# Mutating an antibody Fv against a Paenibacillus ubiquitin-like domain

The target is a ubiquitin-like domain-containing protein from an unclassified Paenibacillus.

Target sequence: MQSAIITFIINSGQTETVQDLEISLGITLKQLLVLLQTAYLLPEQHQFKCEFSATGEEWNSLEDGEMLSNVIFGDGSLIRIILI

Starting Fv, with its heavy and light chains each numbered sequentially: VH: QVQLVQSGGEVKKPGASVKVSCKASGYTLTDYALSWVRQAPGQGLEWMGWIKPKFGETNYEQKFQGRVTMTTDTSTGTAYMELRSLTSDDTAVYYCARIPNRSGGRLTLGYLDVWGQGTTVTVSS VL: DIQLTQSPDSLAVSLGERATINCKSSQSLYHPDIYRILLAWYQQKPGQPPKLLIYWASKRASGVPDRFSGSGSGTDFTLTISSLQAEDVAVYYCQQNYGKEITFGGGTKVDIK

Computed backbone of the complex, before any changes:
Amino acid sequence: MQSAIITFIINSGQTETVQDLEISLGITLKQLLVLLQTAYLLPEQHQFKCEFSATGEEWNSLEDGEMLSNVIFGDGSLIRIILI
Amino acid sequence: QVQLVQSGGEVKKPGASVKVSCKASGYTLTDYALSWVRQAPGQGLEWMGWIKPKFGETNYEQKFQGRVTMTTDTSTGTAYMELRSLTSDDTAVYYCARIPNRSGGRLTLGYLDVWGQGTTVTVSS
Amino acid sequence: DIQLTQSPDSLAVSLGERATINCKSSQSLYHPDIYRILLAWYQQKPGQPPKLLIYWASKRASGVPDRFSGSGSGTDFTLTISSLQAEDVAVYYCQQNYGKEITFGGGTKVDIK
Repeated sequence: MQSAIITFIINSGQTETVQDLEISLGITLKQLLVLLQTAYLLPEQHQFKCEFSATGEEWNSLEDGEMLSNVIFGDGSLIRIILI
Repeated sequence: QVQLVQSGGEVKKPGASVKVSCKASGYTLTDYALSWVRQAPGQGLEWMGWIKPKFGETNYEQKFQGRVTMTTDTSTGTAYMELRSLTSDDTAVYYCARIPNRSGGRLTLGYLDVWGQGTTVTVSS
Repeated sequence: DIQLTQSPDSLAVSLGERATINCKSSQSLYHPDIYRILLAWYQQKPGQPPKLLIYWASKRASGVPDRFSGSGSGTDFTLTISSLQAEDVAVYYCQQNYGKEITFGGGTKVDIK
């Protein structure tokens, strides 16, 4: 069982919110998106483009089926979510 | 001080509509989901639905689909629940209640932390 | 839908004695992604709105006296009042929010014997 503090950058086109959340790494991106929707941090009826970065300098695509533990190894990683 | 202050009691005839207001103070209405819950005399609590004002999303319990509309006015920080086609079975106290979503960097789910004082709606011929 | 069954329907307890209220869920309320049990307990005194007592099955809300405690996991939950006081006369409800819908138990009325 492993968790990390992840910086979420959520961009809706008009606004951008940034917040740190402690998240289990034993879930997929799809499960994470559902959790954020349930917690009222993402809209229920929407599509998302997701990217991750260890430092904020280089960004890579993050796919629905990707287990977070495969790409995130500790605190301070960032996930950018763009509402499309 | 986080508070939810509801509009005053109402007496309605069958077939009418009622619109109950719930004014948020001490927090920003659009930051939290809000549930509506009712309680008929001598009965338990019955969930009616929730609204997520930031995204304009609602989820209504099946019993109320087609008869209930939940809305917000962000300029006044006020939520509304309108129930149409009233019958005597709709006589109840109607509550709004807040659903928190995070505290201290952790997600918070699954409970109603602040409740309005209740609005009594009586439906009689 | 997730059904919550409370027992007993009513309960009379002498002042200073223990009151025990049970809530059974038709399915597990443990959310593995956030490591939380999504069950809450509310107190409702006559003429008042419900008041949050316990969330996540066992965590006391701010300002709730230590005599109130919650326990349980999976489908079986208990609210305990260790030493009943006069102001604890109320109806108590369990509530779940595991899914997108909220449901409540039927309530348990606690009176002084």

Every structure and outcome here is a computed prediction, and none comes from an experiment.

## Heavy CDR3 and the target helix

Trial 1 makes heavy N101G, removing an asparagine that only grazes target A39 and Y40. If you make this mutation, predicted binding goes down relative to the parent, the best design so far, which here is the starting Fv. The variant has no reliable pose, so its contacts cannot be read. Such light contact does not explain the loss, which may depend on the surrounding loop.

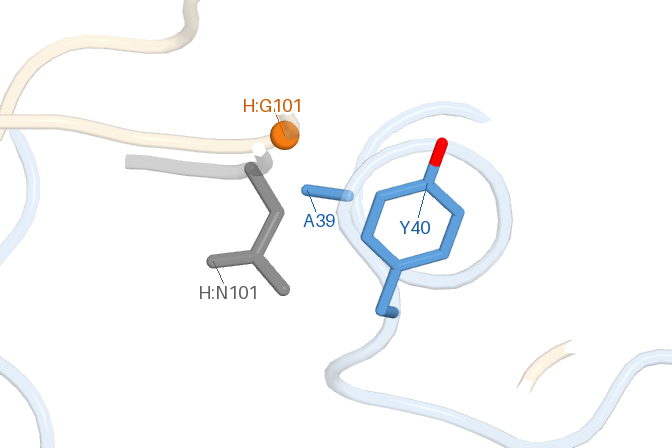
Heavy N101G beside target A39 and Y40, with the old side chain in gray, the new one in orange and target residues in blue. Throughout, dashed lines are the polar contacts of just the one model drawn; the text counts only contacts that most of the models share.

Trial 2 makes heavy L109D, where the leucine rests on target helix residues T38 and A39. Predicted affinity is diminished versus the parent. No dependable complex emerges, plausibly because aspartate is costly to bury against these uncharged side chains.

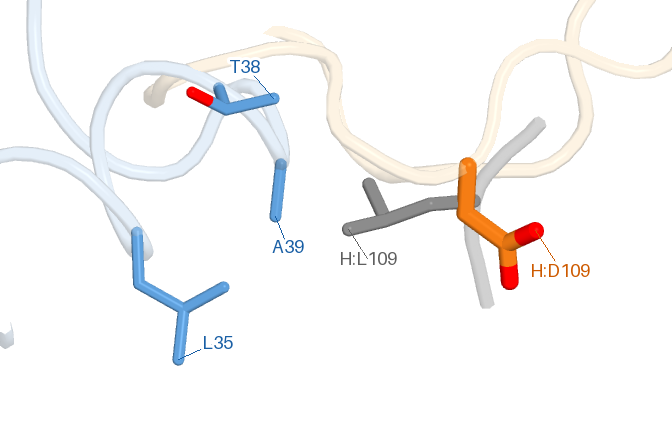
Heavy L109D overlaid on the parent's pose, with target L35, T38 and A39.

Trial 3 makes heavy N101L, at the asparagine that skims target A39 and Y40. Engineered into the parent, the mutation loosens predicted binding. The pose is uncertain, but a more hydrophobic side chain is apparently not enough to make this marginal contact useful.

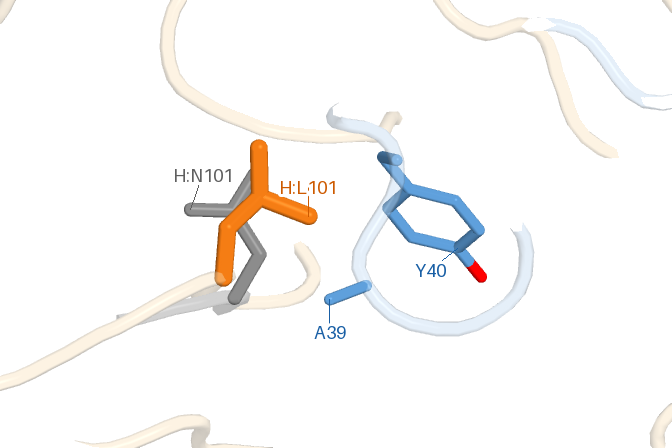
Heavy N101L beside target A39 and Y40.

Trial 4 makes heavy L109P, again replacing the leucine on target T38 and A39. For this variant, modelled binding deteriorates, and the Fv cannot be placed reliably. Since proline is nonpolar too, leucine's reach or the backbone shape it allows may matter as well as its hydrophobicity.

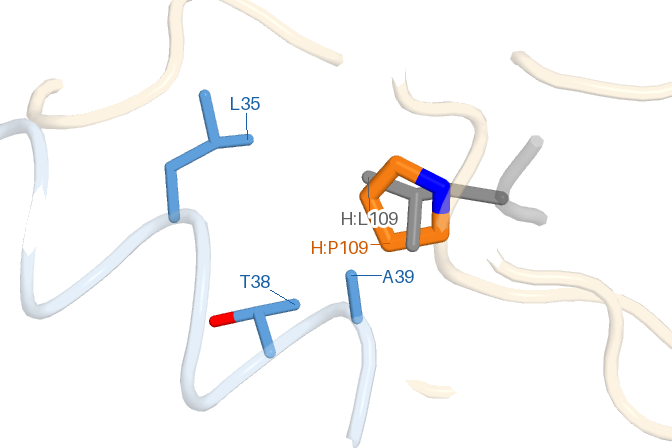
Heavy L109P with target L35, T38 and A39.

## The loops around target Y40

Trial 5 combines heavy Y32R + A33F + N101L. All three original residues brush target Y40, and the asparagine also brushes target A39. In this variant, the predicted interaction is weakened, with no trustworthy pose. Heavy N101L is already unfavorable alone, so the other two mutations cannot be judged.

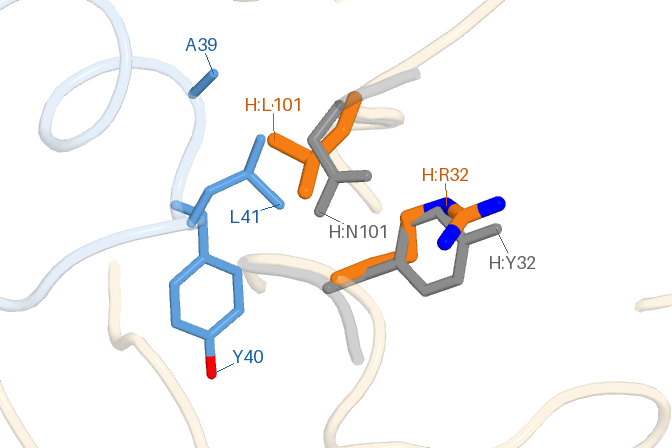
Heavy Y32R + N101L overlaid on the parent's pose, with target A39, Y40 and L41.

Trial 6 makes heavy D31Y, at an aspartate in faint contact with target Y40. Given this mutation, predicted binding drops. The tyrosine's placement is unresolved, and the old contact offers no clear explanation.

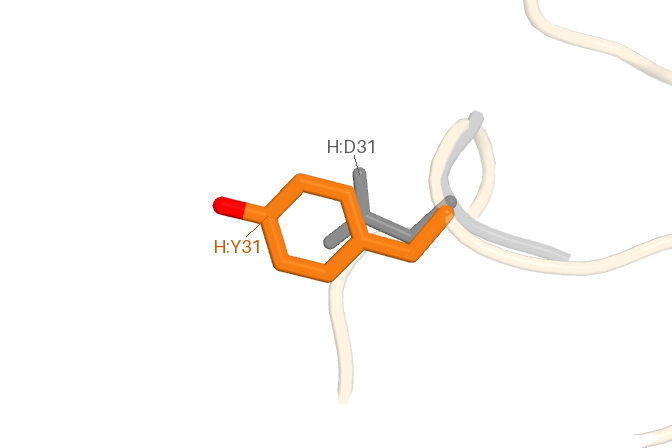
Heavy D31Y overlaid on the parent's pose, with no target residue near enough to draw.

Trial 7 combines heavy K52Y + heavy P53I + light I34Y. The lysine hydrogen-bonds to the target Q37 backbone and forms a salt bridge with target E44. It and the proline both lie against target Y40, while the isoleucine meets target L35. If you make these mutations, computed binding goes down. No credible pose results; lost polar contacts or crowding could be responsible.

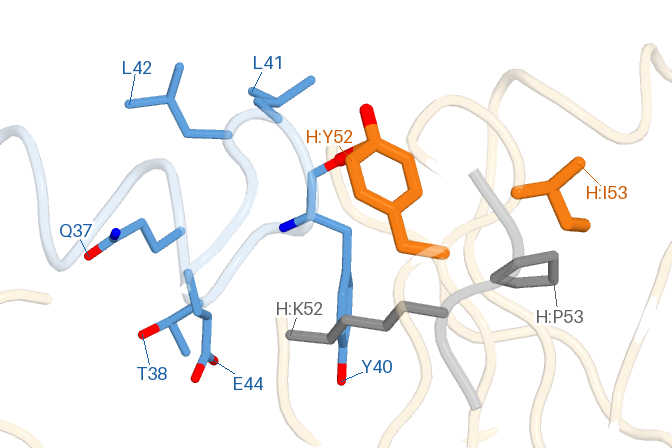
Heavy K52Y + P53I among target Q37, Y40, L42 and E44.

## The hydrophobic surface and its neighboring strand

Trial 8 combines heavy D31E + F55I + L107F. The aspartate grazes target Y40, the phenylalanine covers target Y40 through P43, and the leucine sits among target L21, L35 and A39. Predicted affinity is diminished versus the parent. The geometry is uncertain, but these hydrophobic sites may be sensitive to side-chain shape.

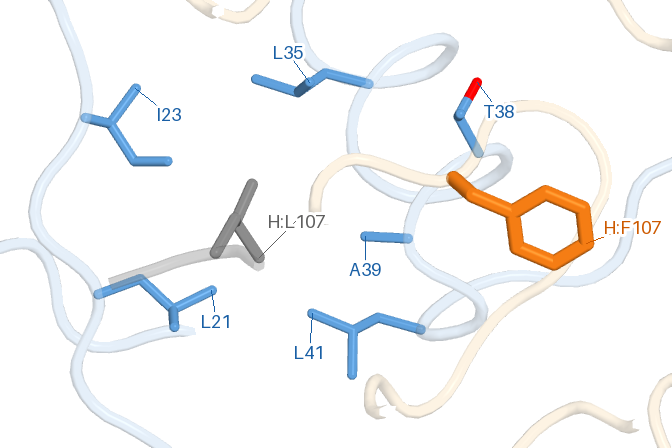
Heavy L107F overlaid on the parent's pose, near target L21, L35 and A39.

Trial 9 combines heavy K52S + N101F + L109W. These replace the lysine engaging target Q37, Y40 and E44, the asparagine skimming target A39 and Y40, and the leucine on target T38 and A39. Engineered into the parent, they loosen predicted binding and leave no dependable pose. Tryptophan may crowd the helix, although either other mutation could also contribute.

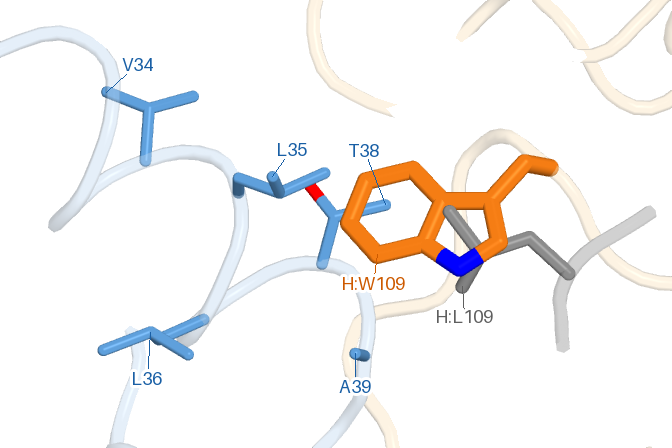
Heavy L109W overlaid on the parent's pose, near target L35, T38 and A39.

Trial 10 combines heavy G105T + L107E. The glycine makes a backbone-to-backbone hydrogen bond with target strand residue E22, and the leucine contacts target L21, L35 and A39. For this variant, expected binding deteriorates, so the starting Fv remains the parent. The complex is unresolved; a charge on a hydrophobic patch is a likely cause, though it is not tested alone.

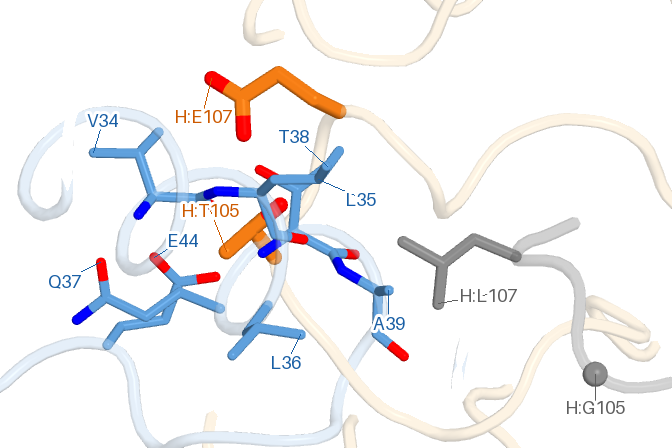
Heavy G105T + L107E overlaid on the parent's pose, near target L35, T38 and A39.

Trial 11 combines heavy G105R + light N97D. The glycine bonds to the target E22 backbone, while the asparagine has no lasting target contact. In this variant, the predicted interaction is strengthened, and both mutations pass into the new parent.

Heavy R105 keeps the backbone bond and lays its side chain against target I5 and D20, an acidic neighborhood that should suit arginine. Light D97 touches and hydrogen-bonds to target Y40, as befits a carboxylate near a tyrosine hydroxyl. Target Y40 also gains heavy W50 as a neighbor, while losing its packing with heavy P53 and its bonds to the heavy T30 and K54 backbones. Heavy K54 now bonds to target T17, and heavy K52 to the target L42 backbone. Either mutation, or both, could account for the gain.

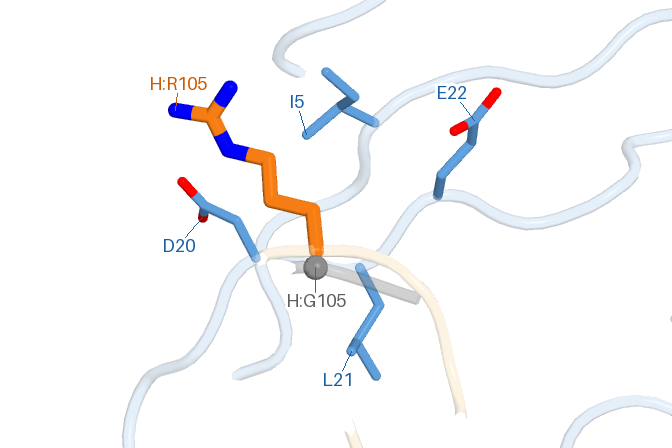
Heavy G105R with target I5, D20, L21 and E22.

Trial 12 combines heavy F55I + L107F. In this parent, the phenylalanine contacts target L41, L42, P43 and L83, and the leucine contacts target L21 and L35. Given these mutations, predicted binding drops sharply, with no reliable pose. As in trial 8, hydrophobicity alone seems insufficient: isoleucine may cover less than the ring does, and phenylalanine may overfill the leucine's site.

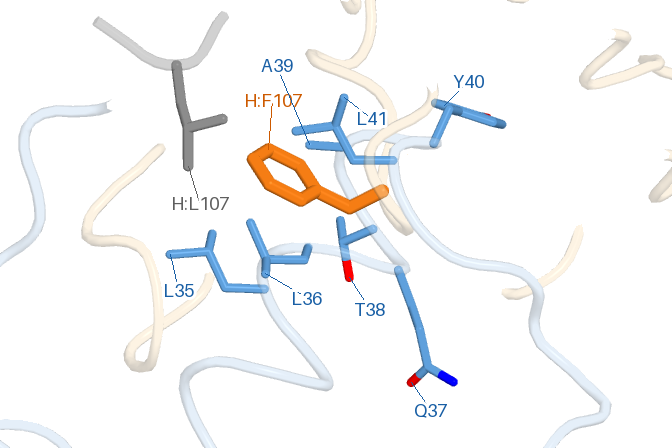
Heavy L107F overlaid on the parent's pose, near target L35, A39 and L41.

Trial 13 makes heavy R102P, where the arginine hydrogen-bonds to target Q19 and leans on target L21. If you make this mutation, predicted binding stays about level, and the parent is kept. The proline rests on target L41. The heavy T30 and K54 backbone bonds to target Y40 return, while the heavy W50, K52 and K54 contacts gained in trial 11 disappear. These exchanges may roughly cancel.

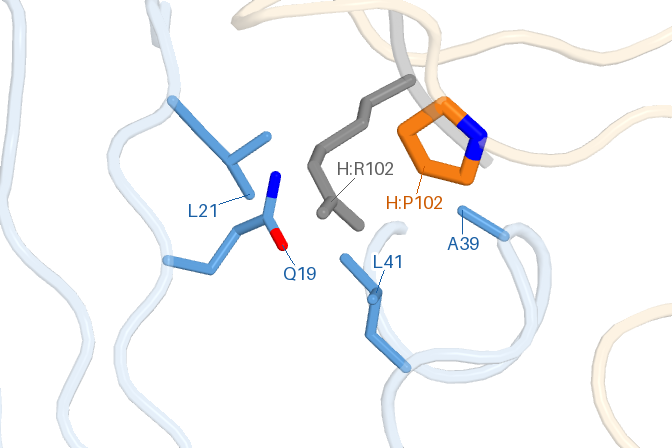
Heavy R102P with target Q19, L21, A39 and L41.

Trial 14 combines heavy R105I + light D33F. The arginine lies along target I5 and D20 and bonds through its backbone to target E22; the aspartate touches target I27. Predicted affinity is greatly diminished versus the parent, and the pose is uncertain. Isoleucine, like threonine in trial 10, branches close to the backbone and may fit heavy position 105 poorly, but neither is tested alone.

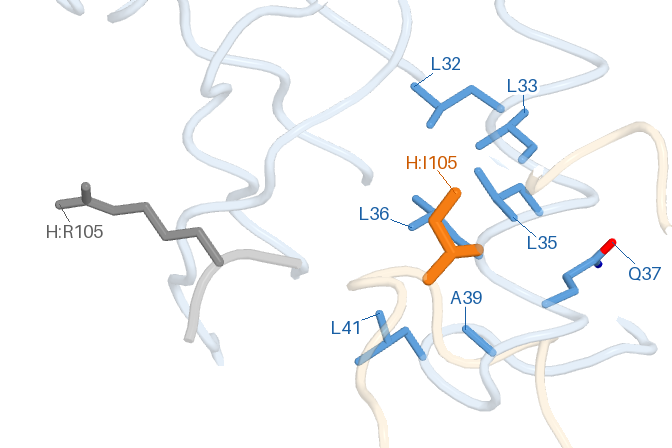
Heavy R105I overlaid on the parent's pose, near target L35, L36 and A39.

## Where heavy and light loops share the target

Trial 15 combines heavy K52I + heavy R102P + light E101Q. The lysine bonds to the target Q37 and L42 backbones, touches target Y40 and pairs with target E44. The arginine contacts target Q19 and L21, and the glutamate has no persistent target contact. Engineered into the parent, these mutations tighten predicted binding greatly, and all three are carried forward.

Heavy I52 keeps only the packing against target Y40, heavy P102 lies on target L21 and L41, and light Q101 remains unengaged. Heavy N101 loses its packing against target L41. Light K100 now meets target Q37 and T38 and bonds to the target Q37 backbone, so it may be taking over from the removed lysine. Since heavy R102P alone is neutral, the gain seems to need at least one of its companions.

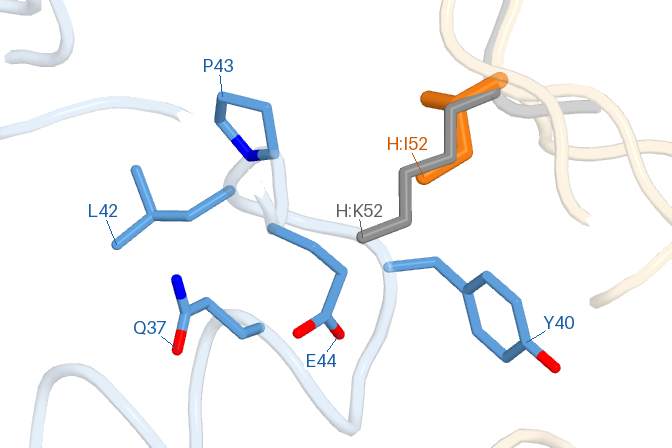
Heavy K52I with target Q37, Y40, L42, P43 and E44.

Trial 16 combines heavy I52Y + light I102M. The heavy isoleucine presses against target Y40, which the light one only brushes. For this variant, modelled binding deteriorates severely, and no credible complex forms. Both variants with tyrosine at heavy 52 fare worse, suggesting limited room, although each carries other mutations.

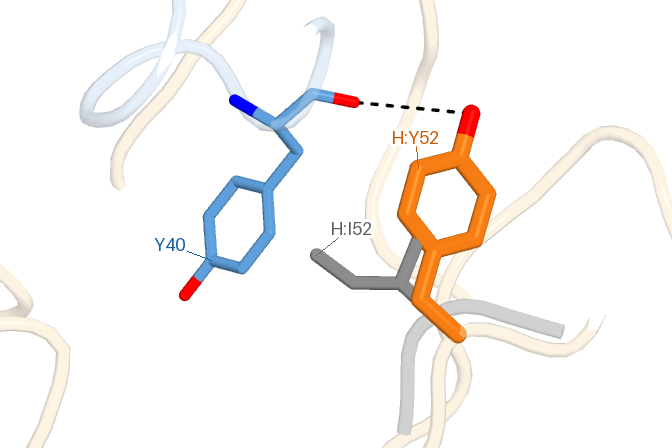
Heavy I52Y beside target Y40.

Trial 17 combines light D33Y + D97Y. Light D33 now only skims target S24, I27 and L35, while light D97 touches and hydrogen-bonds to target Y40. In this variant, the predicted interaction is much weakened. Light Y33 packs against target I27 and Q31 and bonds to the latter, but light Y97 makes no stable target contact. Losing the aspartate's bond to target Y40 probably outweighs the contacts gained elsewhere.

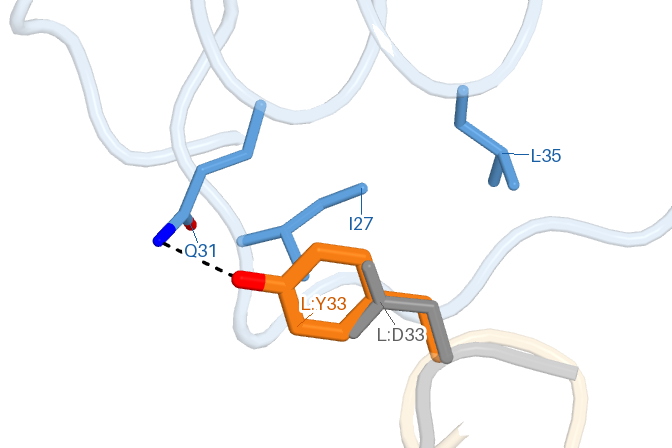
Light D33Y with target I27, Q31 and L35.

Trial 18 makes heavy N101G, at an asparagine that now just grazes target L41. Given this mutation, predicted binding rises, and the variant becomes the parent. The glycine has no lasting target contact itself. However, the heavy G104 backbone now bonds to target Q19, heavy R105 reaches target L21, and light K100 packs against target E44. Glycine may let the remodelled loop settle against the strand. The same mutation is unfavorable in trial 1, so its effect depends on the design that receives it.

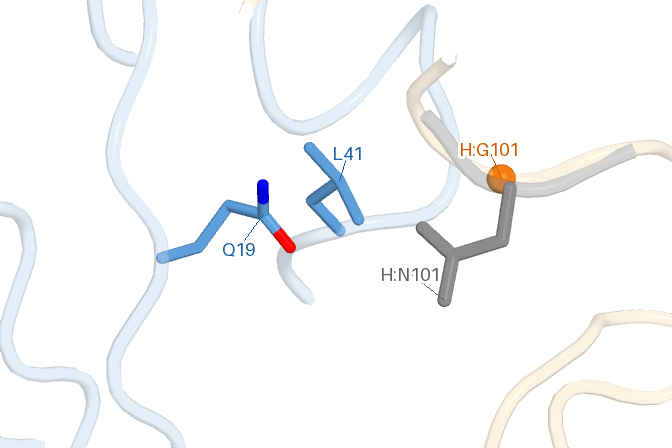
Heavy N101G with target Q19 and L41.

## The assembled interface

The best design carries heavy K52I + N101G + R102P + G105R and light N97D + E101Q. It is predicted to bind far better than the starting Fv, and its interface is modelled with confidence.

Final sequence: VH: QVQLVQSGGEVKKPGASVKVSCKASGYTLTDYALSWVRQAPGQGLEWMGWIIPKFGETNYEQKFQGRVTMTTDTSTGTAYMELRSLTSDDTAVYYCARIPGPSGRRLTLGYLDVWGQGTTVTVSS VL: DIQLTQSPDSLAVSLGERATINCKSSQSLYHPDIYRILLAWYQQKPGQPPKLLIYWASKRASGVPDRFSGSGSGTDFTLTISSLQAEDVAVYYCQQDYGKQITFGGGTKVDIK

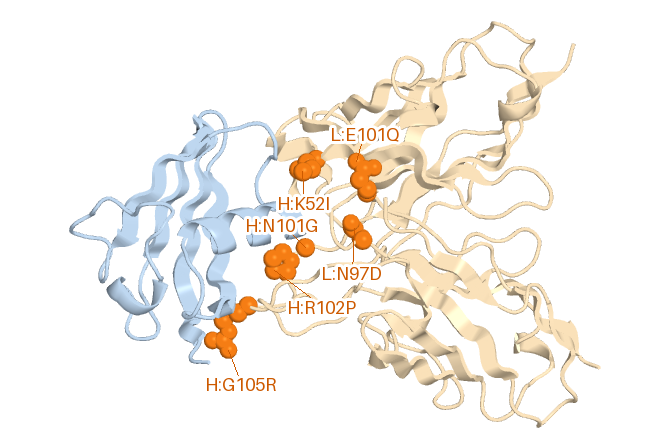
The final complex, with the target in pale blue, the binder in pale orange and side chains that differ from the start as orange spheres.

The predictions favor enclosing target Y40 with nonpolar side chains at heavy A33, W50, I52 and I99, and giving it a hydrogen-bond partner at light D97. Nearby, they favor an aromatic ring at heavy 55 over target L41 through P43, and a lysine at light 100 that reaches target Q37 and E44. Leucines at heavy 107 and 109 cover target L21 and the helix face at L35, T38 and A39.

Along the target strand from Q19 to E22, the favored arrangement is backbone hydrogen bonding with a long arginine at heavy 105 and a proline at heavy 102. Glycine at heavy 101 helps in this remodelled setting.

The predictions argue against aspartate or proline at heavy 109 and, in the starting design, against tyrosine at heavy 31 or leucine at heavy 101. Less certainly, because the mutations come in groups, they disfavor charge or extra bulk at heavy 107, losing the ring at heavy 55, branching near the backbone at heavy 105, and tyrosine at heavy 52 or light 97.